Antibody mutations at the surface of RelE/StbE

The target was the mRNA interferase RelE/StbE from Bacillaceae.

Target sequence: MTSNYRVIIEKKAEKFIKKQDVIRKKQIMKVIEQLQVDPYRVGNVKPVKGSDFETYRYRLGDFRLIYRIHNDELLILVLDIGPRGSIYK

Starting antibody Fv, with its heavy (H:) and light (L:) chains each numbered sequentially: VH: EVQLQQSGAELVKPGASVKLSCTASGFTFPGYDIHWVKQRPEQGLEWIGRINTYTGETKYDPKFQGKATITADTSSNAAYLQLSSLTSEDTAVYFCARRVGGFAYWGQGTLVTVSS VL: DIVLTQSPASLAVSLGQRATISCRASESVDGKYFDTLHWYQQKPGQPPKLLIYRVSNLGSGIPTRFSGSGSRTDFTLTINPVEADDVATYYCQQTLDGRSAFGGGTKLEIK

Here is the predicted structure of the unmutated complex.
């Protein structure tokens, strides 16, 4: 059961990831890998309401990861990641 | 092997409705979007709309608003196209397709004939 | 609504020669994250077959004599060299913003 979604990480999210220590970086990348396998079978997510696109919020401890699924392109966009209170769409 | 198997040909009267099915194998719902395409005899391809089989969200070409209704059923691994208020202009082959970038997988098509 | 205009409507080409089919969009179909222009081959009694996706990528099992190019509003499908099996109708398609439209088609015949 392998799905090959490609991933694009937006610059804002990429910059945040680069600032994290090695352990946190590994945790974040593990979440992204899970999304690539099957984005519809990943726990700890809630839909982001009011978006024109299929968008979700993944809870990773104190952090939130915002991603969008372009299912017709087998593409996941990682739009943002950061502390709970700092994340806007 | 990814396959989309469509229901058999339909002969229907004007004013009636018809519901066509598209059953997936080699992949499972919920997930990928299923698209529907119309082709009149000796004519080109017209996109009708699509459904996201996970969320149930649909989009339609404006020409088919009110004519077409797309649904999906994850328990039967099938998508459906309902056409209402049939006229002779609805006589066509109807295809379902799965998109991966372009439409990589197509059903065999279902002929709907609306008799005058 | 984005309209795709294919030219020519029909084309007769000798075996071994180059065939070129144009698809022009009424407005840019460039996507922010991915290309949205695709090409299909259809033979009578069959569903369409994906030839080229996202402008220039070959579909599964498609020979390299098929190629695509273009951007924004102007796109081209090239068949070189043309073979007898290429007798078919060819369609372009755009998929910008999750919607779709097809071009009117181009019939290819062998001269």
């Amino acid at each position: 059961m392998t799905s090959n979604y490609r991933v694009i990480i937006e610059k804002k999210a990429e910059k945040f990831i680069k600032k994290q220590d090695v352990i946190r970086k590994k945790q974040i990348m593990k979440v992204i890998e899970q999304l690539q396998v099957d984005p519809y079978r990943v726990g700890n997510v809630k839909p982001v309401k009011g978006s024109d696109f299929e968008t979700y919020r993944y809870r990773l401890g104190d952090f939130r990861l915002i991603y969008r699924i372009h299912n017709d392109e087998l593409l996941i966009l990682v739009l943002d990641i950061g502390p709970r209170g700092s994340i806007y769409k | 092997e990814v396959q989309l198997q469509q229901s058999g040909a339909e002969l229907v009267k004007p004013g009636a409705s018809v519901k066509l099915s598209c059953t997936a194998s080699g992949f499972t719902f919920p997930g990928y979007d299923i698209h529907w395409v119309k082709q009149r005899p000796e004519q080109g391809l017209e996109w009708i709309g699509r459904i996201n089989t996970y969320t149930g969200e649909t989009k339609y070409d404006p020409k088919f608003q009110g004519k077409a209704t797309i649904t999906a059923d994850t328990s039967s691994n099938a998508a459906y196209l309902q056409l209402s208020s049939l006229t002779s202009e609805d006589t066509a082959v109807y295809f379902c397709a799965r998109r991966v970038g372009g439409f990589a997988y197509w059903g065999q098509g279902t002929l709907v004939t609306v008799s005058s | 609504d984005i309209v795709l205009t294919q030219s020519p409507a029909s084309l007769a080409v000798s075996l071994g020669q180059r065939a070129t089919i144009s698809c022009r969009a009424s407005e840019s179909v460039d996507g922010k994250y991915f290309d949205t222009l695709h090409w299909y081959q259809q033979k009578p009694g069959q569903p369409p077959k994906l030839l080229i996706y996202r402008v220039s990528n070959l579909g599964s099992g498609i020979p390299t004599r098929f190629s695509g190019s273009g951007s924004r509003t102007d796109f081209t499908l090239t068949i070189n060299p043309v073979e007898a099996d290429d007798v078919a109708t060819y369609y372009c398609q755009q998929t910008l913003d999750g919607r779709s439209a097809f071009g009117g088609g181009t019939k290819l015949e062998i001269k």

All structures and binding effects described here were predicted by computation, and none was measured.

1. The first mutant combined H:T55->P with L:Y33->M. H:T55, in CDR-H2, only grazed target E54 and Y56, while L:Y33, in CDR-L1, lay against target I8, E10 and L77 and hydrogen-bonded to E10. The pair scored far below the starting design, which remained the current lead. No reliable pose emerged. Methionine lacks tyrosine's ring and hydroxyl, and proline restricts the backbone, so either mutation or both could have been responsible.

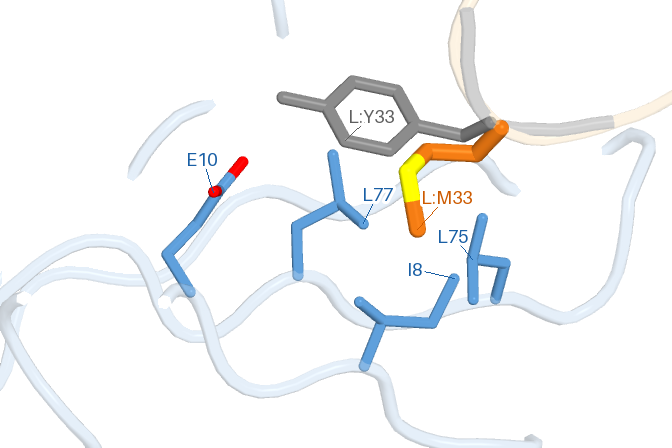
L:Y33->M is laid onto the earlier design's pose, with the old side chain in gray, the new one in orange, and target I8, E10, L75 and L77 in blue. Here and below, any dashes link polar atoms that lie close in one sampled model; the text follows the consensus of the predictions, so the two can differ.

2. H:V100->I lengthened a CDR-H3 side chain that rested on target L74. The mutant scored about level with the current lead and was not kept. Isoleucine met the same leucine, suggesting that valine already supplied what this hydrophobic contact needed.

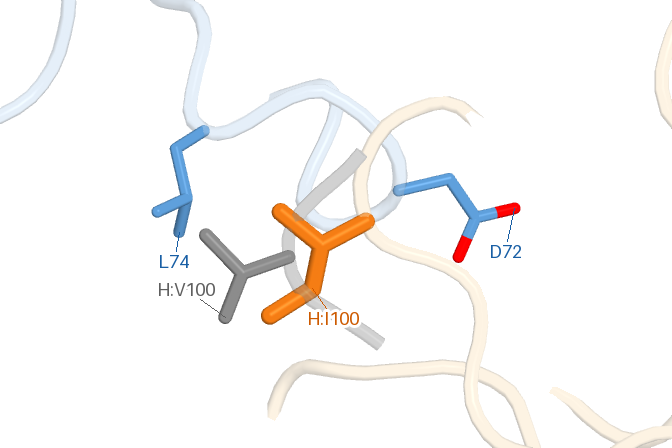
H:V100->I is shown with target D72 and L74.

3. H:T55->A trimmed the threonine that lightly brushed target E54 and Y56. The score hardly moved, and threonine stayed. Alanine sat against target D52, and H:Y54 gained contact with target F53. The threonine hydroxyl apparently contributed little at this stage.

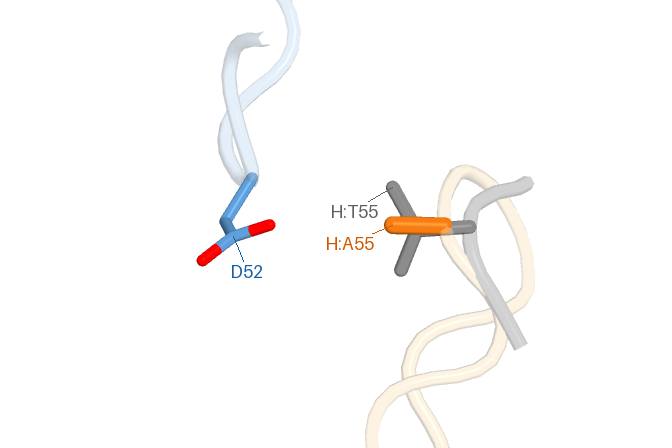
H:T55->A appears beside target D52, with the old binder laid onto the new pose.

4. H:E57->R reversed the charge of a CDR-H2 residue that had no lasting contact with the target. This mutant scored above the current lead and replaced it. Arginine donated a hydrogen bond to the backbone of target S51. With target D52 and E54 nearby, a positive side chain probably also suited this acidic loop better than a negative one.

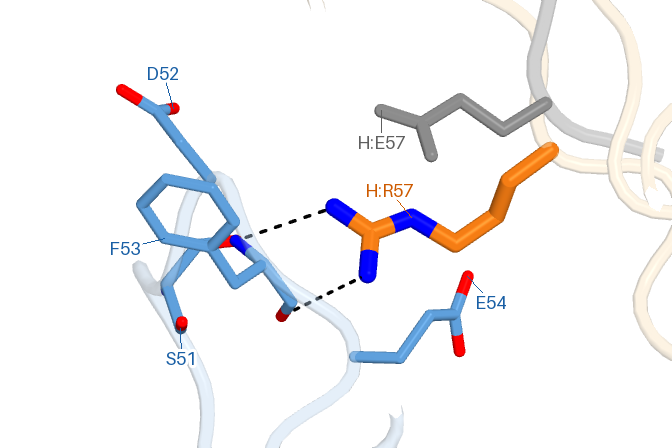
H:E57->R is shown with target S51, D52, F53 and E54.

5. H:R99->Q removed the charge from a CDR-H3 arginine that pressed against target D72 and formed salt bridges with D72 and E73. The result fell far below the current lead, and the mutation was dropped. The mutant could not be placed on the target with confidence. Glutamine is shorter and neutral, so loss of the salt bridges was the likely cause.

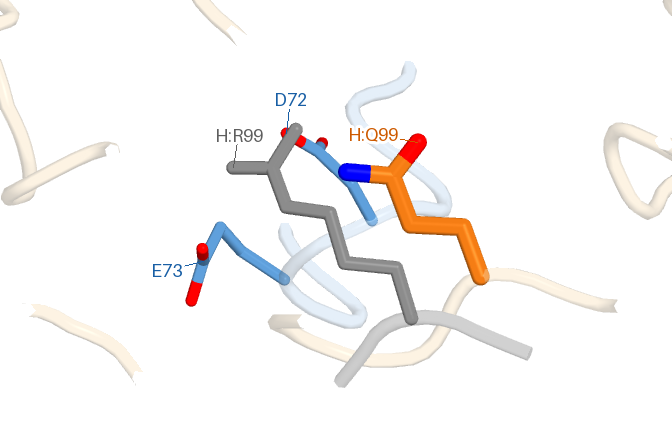
H:R99->Q is shown with target D72 and E73.

6. H:K59->R exchanged one positive residue for another in CDR-H2, where lysine just reached target D52. It scored about the same as the current lead and was set aside. Arginine did form a salt bridge with D52, but the cost of drawing charged groups out of water may have offset the gain.

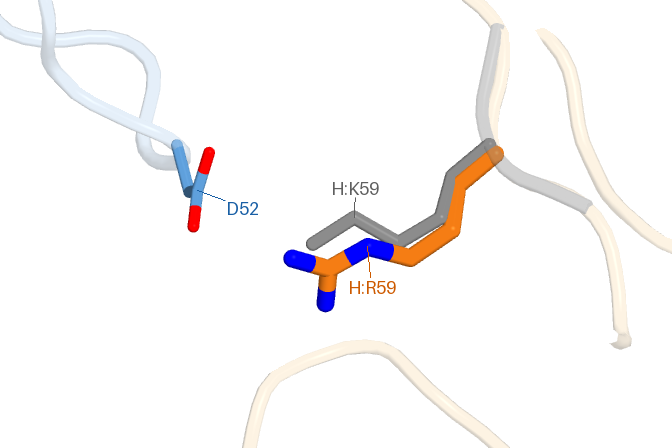
H:K59->R appears beside target D52.

7. H:K59->L put a hydrophobic side chain in place of that lysine and its glancing contact with target D52. The mutant scored on a par with the current lead, so lysine remained. Leucine found no stable partner. Together with the arginine mutant, this suggested that predicted binding depended little on this position.

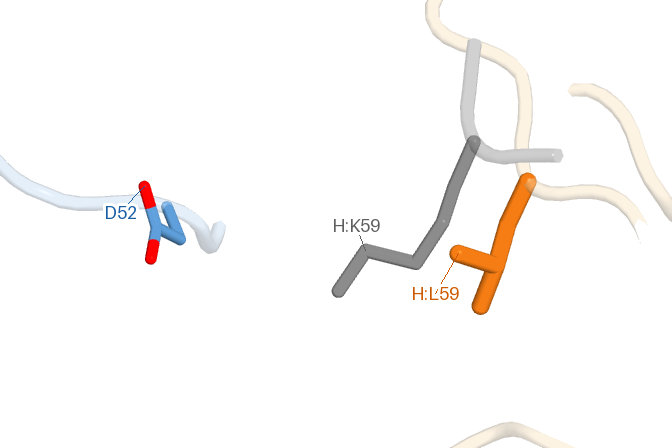
H:K59->L appears beside target D52.

8. H:Y54->W enlarged the CDR-H2 ring that lay against target Y40. It scored below the current lead and was discarded. The pose shifted, with tryptophan contacting target F53 and E54 and hydrogen-bonding to the F53 backbone. H:R57 gained a salt bridge to target D52, and L:F34 met target R6. However, hydrogen bonds were lost between H:D33 and target N71, H:H35 and target D72, and H:N52 and target Y40. Accommodating the larger ring seemed to cost more than the new contacts returned.

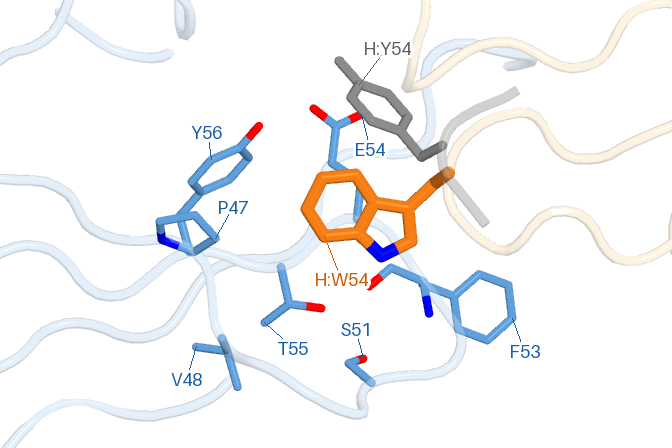
H:Y54->W is shown among target residues including F53, E54 and Y56, with the old binder laid onto the new pose.

9. H:Y54->T replaced the same ring on target Y40 with a small polar side chain. This mutant scored far below the current lead and went no further. Its pose was too uncertain to interpret. Threonine probably offered too little surface to replace the contact between aromatic residues.

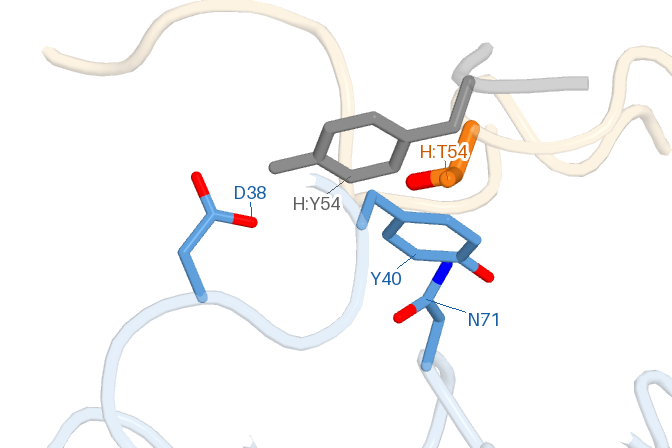
H:Y54->T is laid onto the earlier design's pose, with target D38, Y40 and N71.

10. H:R57->F substituted an aromatic ring for the arginine that hydrogen-bonded to the backbone of target S51. The score dropped below that of the current lead, and arginine was retained. Phenylalanine lay along target D52, F53 and E54, and H:N52 gained packing against E54. As with the original glutamate, the side chain offered neither a positive charge nor a hydrogen-bond donor, which this loop appeared to prefer.

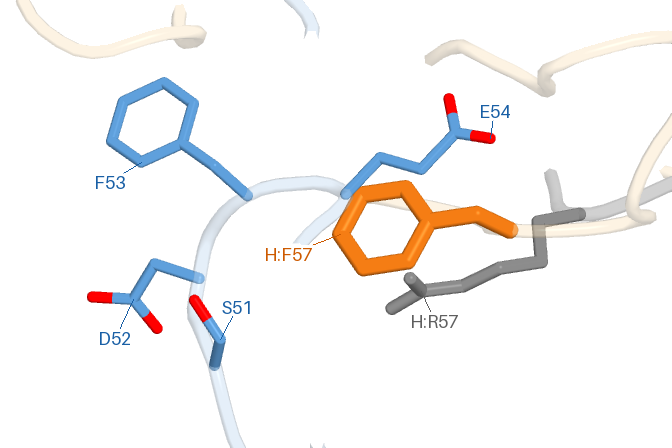
H:R57->F is shown with target S51, D52, F53 and E54.

11. H:H35->N shortened a CDR-H1 residue that hydrogen-bonded to target D72. Scoring below the current lead, it was not carried forward. Asparagine made no persistent contact, and the pose moved. H:Y32 met target N71, H:Y54 met target E54, and H:R57 formed a salt bridge with target D52. Meanwhile, H:D33 lost its hydrogen bond to target N71, and H:N52 lost those to target Y40 and E54. Histidine's reach to D72 likely helped hold the heavy chain in position.

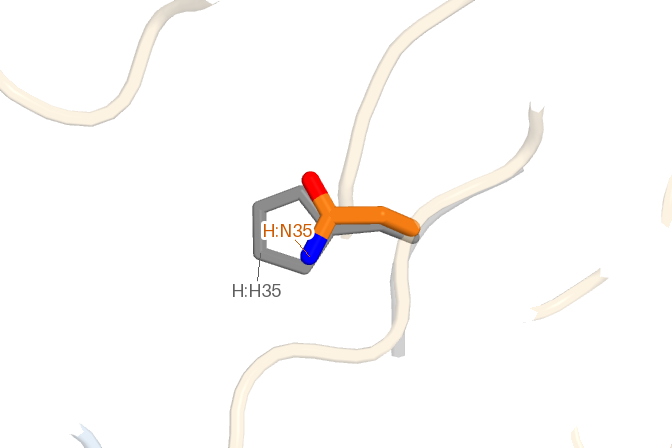
H:H35->N is shown with the old binder laid onto the new pose and no target residue near enough to draw.

12. H:Y54->I exchanged the tyrosine against target Y40 for a branched aliphatic residue. The mutant scored below the current lead, and tyrosine stayed. Isoleucine still touched Y40, so the contacts alone did not explain the decline. Taken with tryptophan and threonine, it suggested a preference for a flat ring of about tyrosine's size.

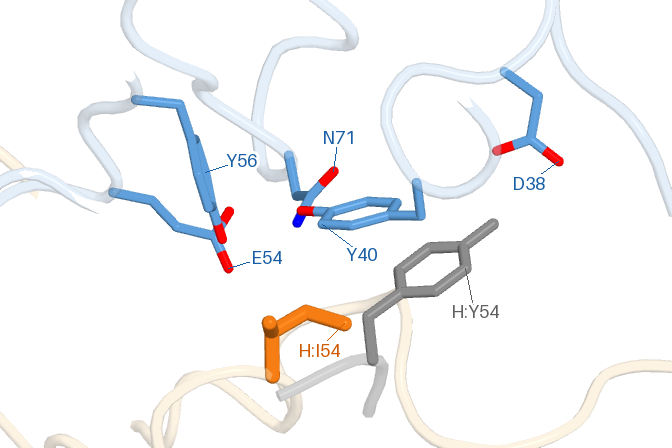
H:Y54->I is shown with target D38, Y40, E54, Y56 and N71.

13. H:D33->N neutralized a CDR-H1 aspartate that hydrogen-bonded to target N71 and sat near the negative charge of target D72. It scored above the current lead and was adopted. Asparagine hydrogen-bonded to both N71 and D72 and nestled against them. The amide probably relieved repulsion and supplied a donor while keeping almost the same shape.

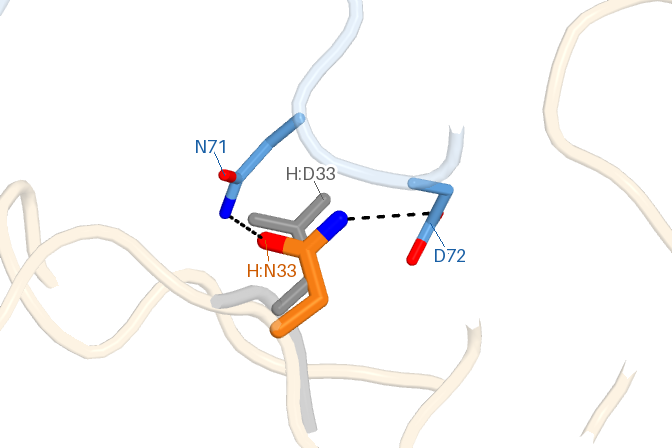
H:D33->N is shown with target N71 and D72.

14. H:G101->L added a side chain to a CDR-H3 glycine whose backbone hydrogen-bonded to the backbone of target D72. The score landed far below the current lead's, and glycine was kept. No dependable pose was found. Such a close approach between backbones may have left no room for leucine, or the loop may have needed glycine's conformational freedom.

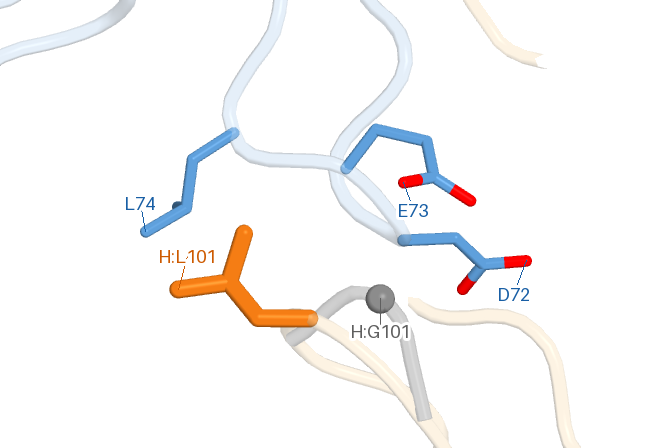
H:G101->L is shown with target D72, E73 and L74.

15. L:F34->Y and L:D35->N were made together in CDR-L1. L:F34 lay against target H70, E73 and L75, whereas L:D35 had no consistent target contact. The double mutant scored above the current lead, and both mutations were carried forward. Tyrosine preserved the packing and added a hydrogen bond to H70. Elsewhere, H:T55 gained packing and a hydrogen bond with target E54, while H:N33 stopped packing against target N71. The new hydroxyl may have helped, as may the removal of a negative charge near an acidic surface, but their effects could not be separated.

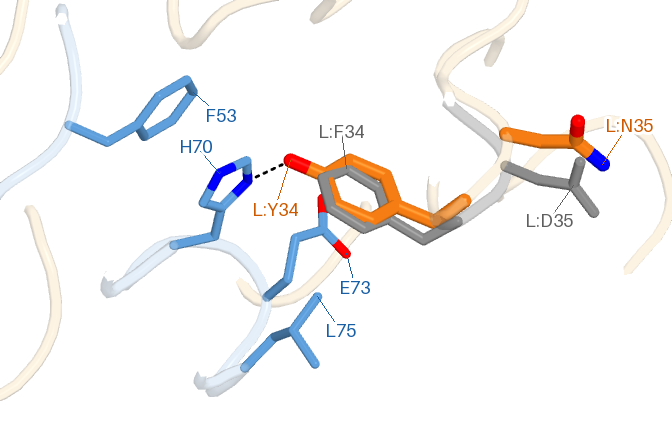
L:F34->Y and L:D35->N are shown with target F53, H70, E73 and L75.

16. H:F29->Q placed a polar residue in CDR-H1, where phenylalanine had made no sustained contact with the target. This mutant scored above the current lead and took its place. Glutamine only skimmed target S3, Y5 and L74. H:P30 now met target D38, and H:N33 regained packing and added a backbone hydrogen bond with target N71, although H:N52 lost its hydrogen bond to target E54. The benefit was plausibly indirect, arising from a small rearrangement of the loop.

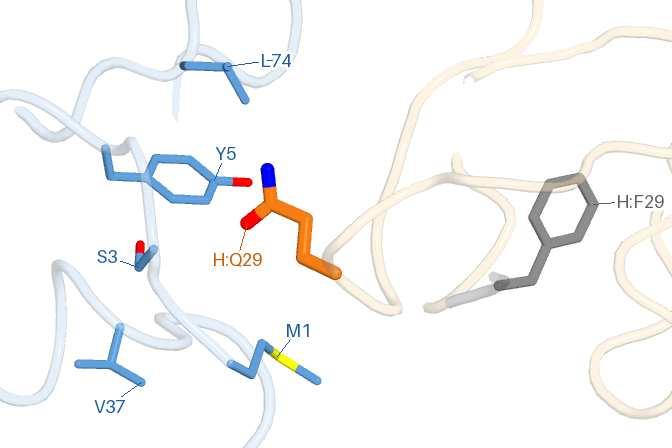
H:F29->Q is shown with target M1, S3, Y5, V37 and L74, with the old binder laid onto the new pose.

The best design overall was mutant 16, which carried H:F29->Q, H:D33->N, H:E57->R, L:F34->Y and L:D35->N. It scored far above the starting design, and its interface was predicted with confidence.

Final sequence: VH: EVQLQQSGAELVKPGASVKLSCTASGFTQPGYNIHWVKQRPEQGLEWIGRINTYTGRTKYDPKFQGKATITADTSSNAAYLQLSSLTSEDTAVYFCARRVGGFAYWGQGTLVTVSS VL: DIVLTQSPASLAVSLGQRATISCRASESVDGKYYNTLHWYQQKPGQPPKLLIYRVSNLGSGIPTRFSGSGSRTDFTLTINPVEADDVATYYCQQTLDGRSAFGGGTKLEIK

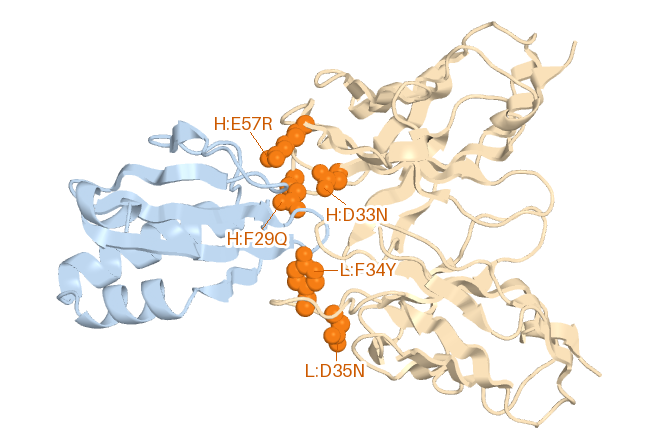
The whole final complex is shown with the target in pale blue, the binder in pale orange, and side chains that differ from the start as orange spheres.

The predictions favored a binder that surrounded the target's N71, D72 and E73 loop with hydrogen-bond donors and positive charges. This meant arginine at H:99, histidine at H:35, a neutral amide at H:33 and glycine at H:101 for close backbone contact. H:R98 and L:R54 also formed salt bridges there, though neither was varied. At the target's other acidic loop, S51 to E54, arginine was favored at H:57, while H:59 tolerated either a positive or a hydrophobic residue.

Around these polar contacts, the predictions favored tyrosine at H:54 against target Y40 and accepted valine or isoleucine at H:100 against target L74. L:Y33 covered target I8, E10 and L77, and L:Y34 covered target H70, E73 and L75. Each combined ring packing with a hydrogen bond, although neither position was mutated alone.

The predictions argued against placing acidic side chains beside the target's acidic loops, replacing the arginines at H:57 and H:99 with neutral residues, shortening H:H35, adding bulk at H:101, or exchanging H:Y54 for a larger ring or a nonaromatic residue. They also disfavored new contacts gained at the expense of the hydrogen bonds to target N71 and D72.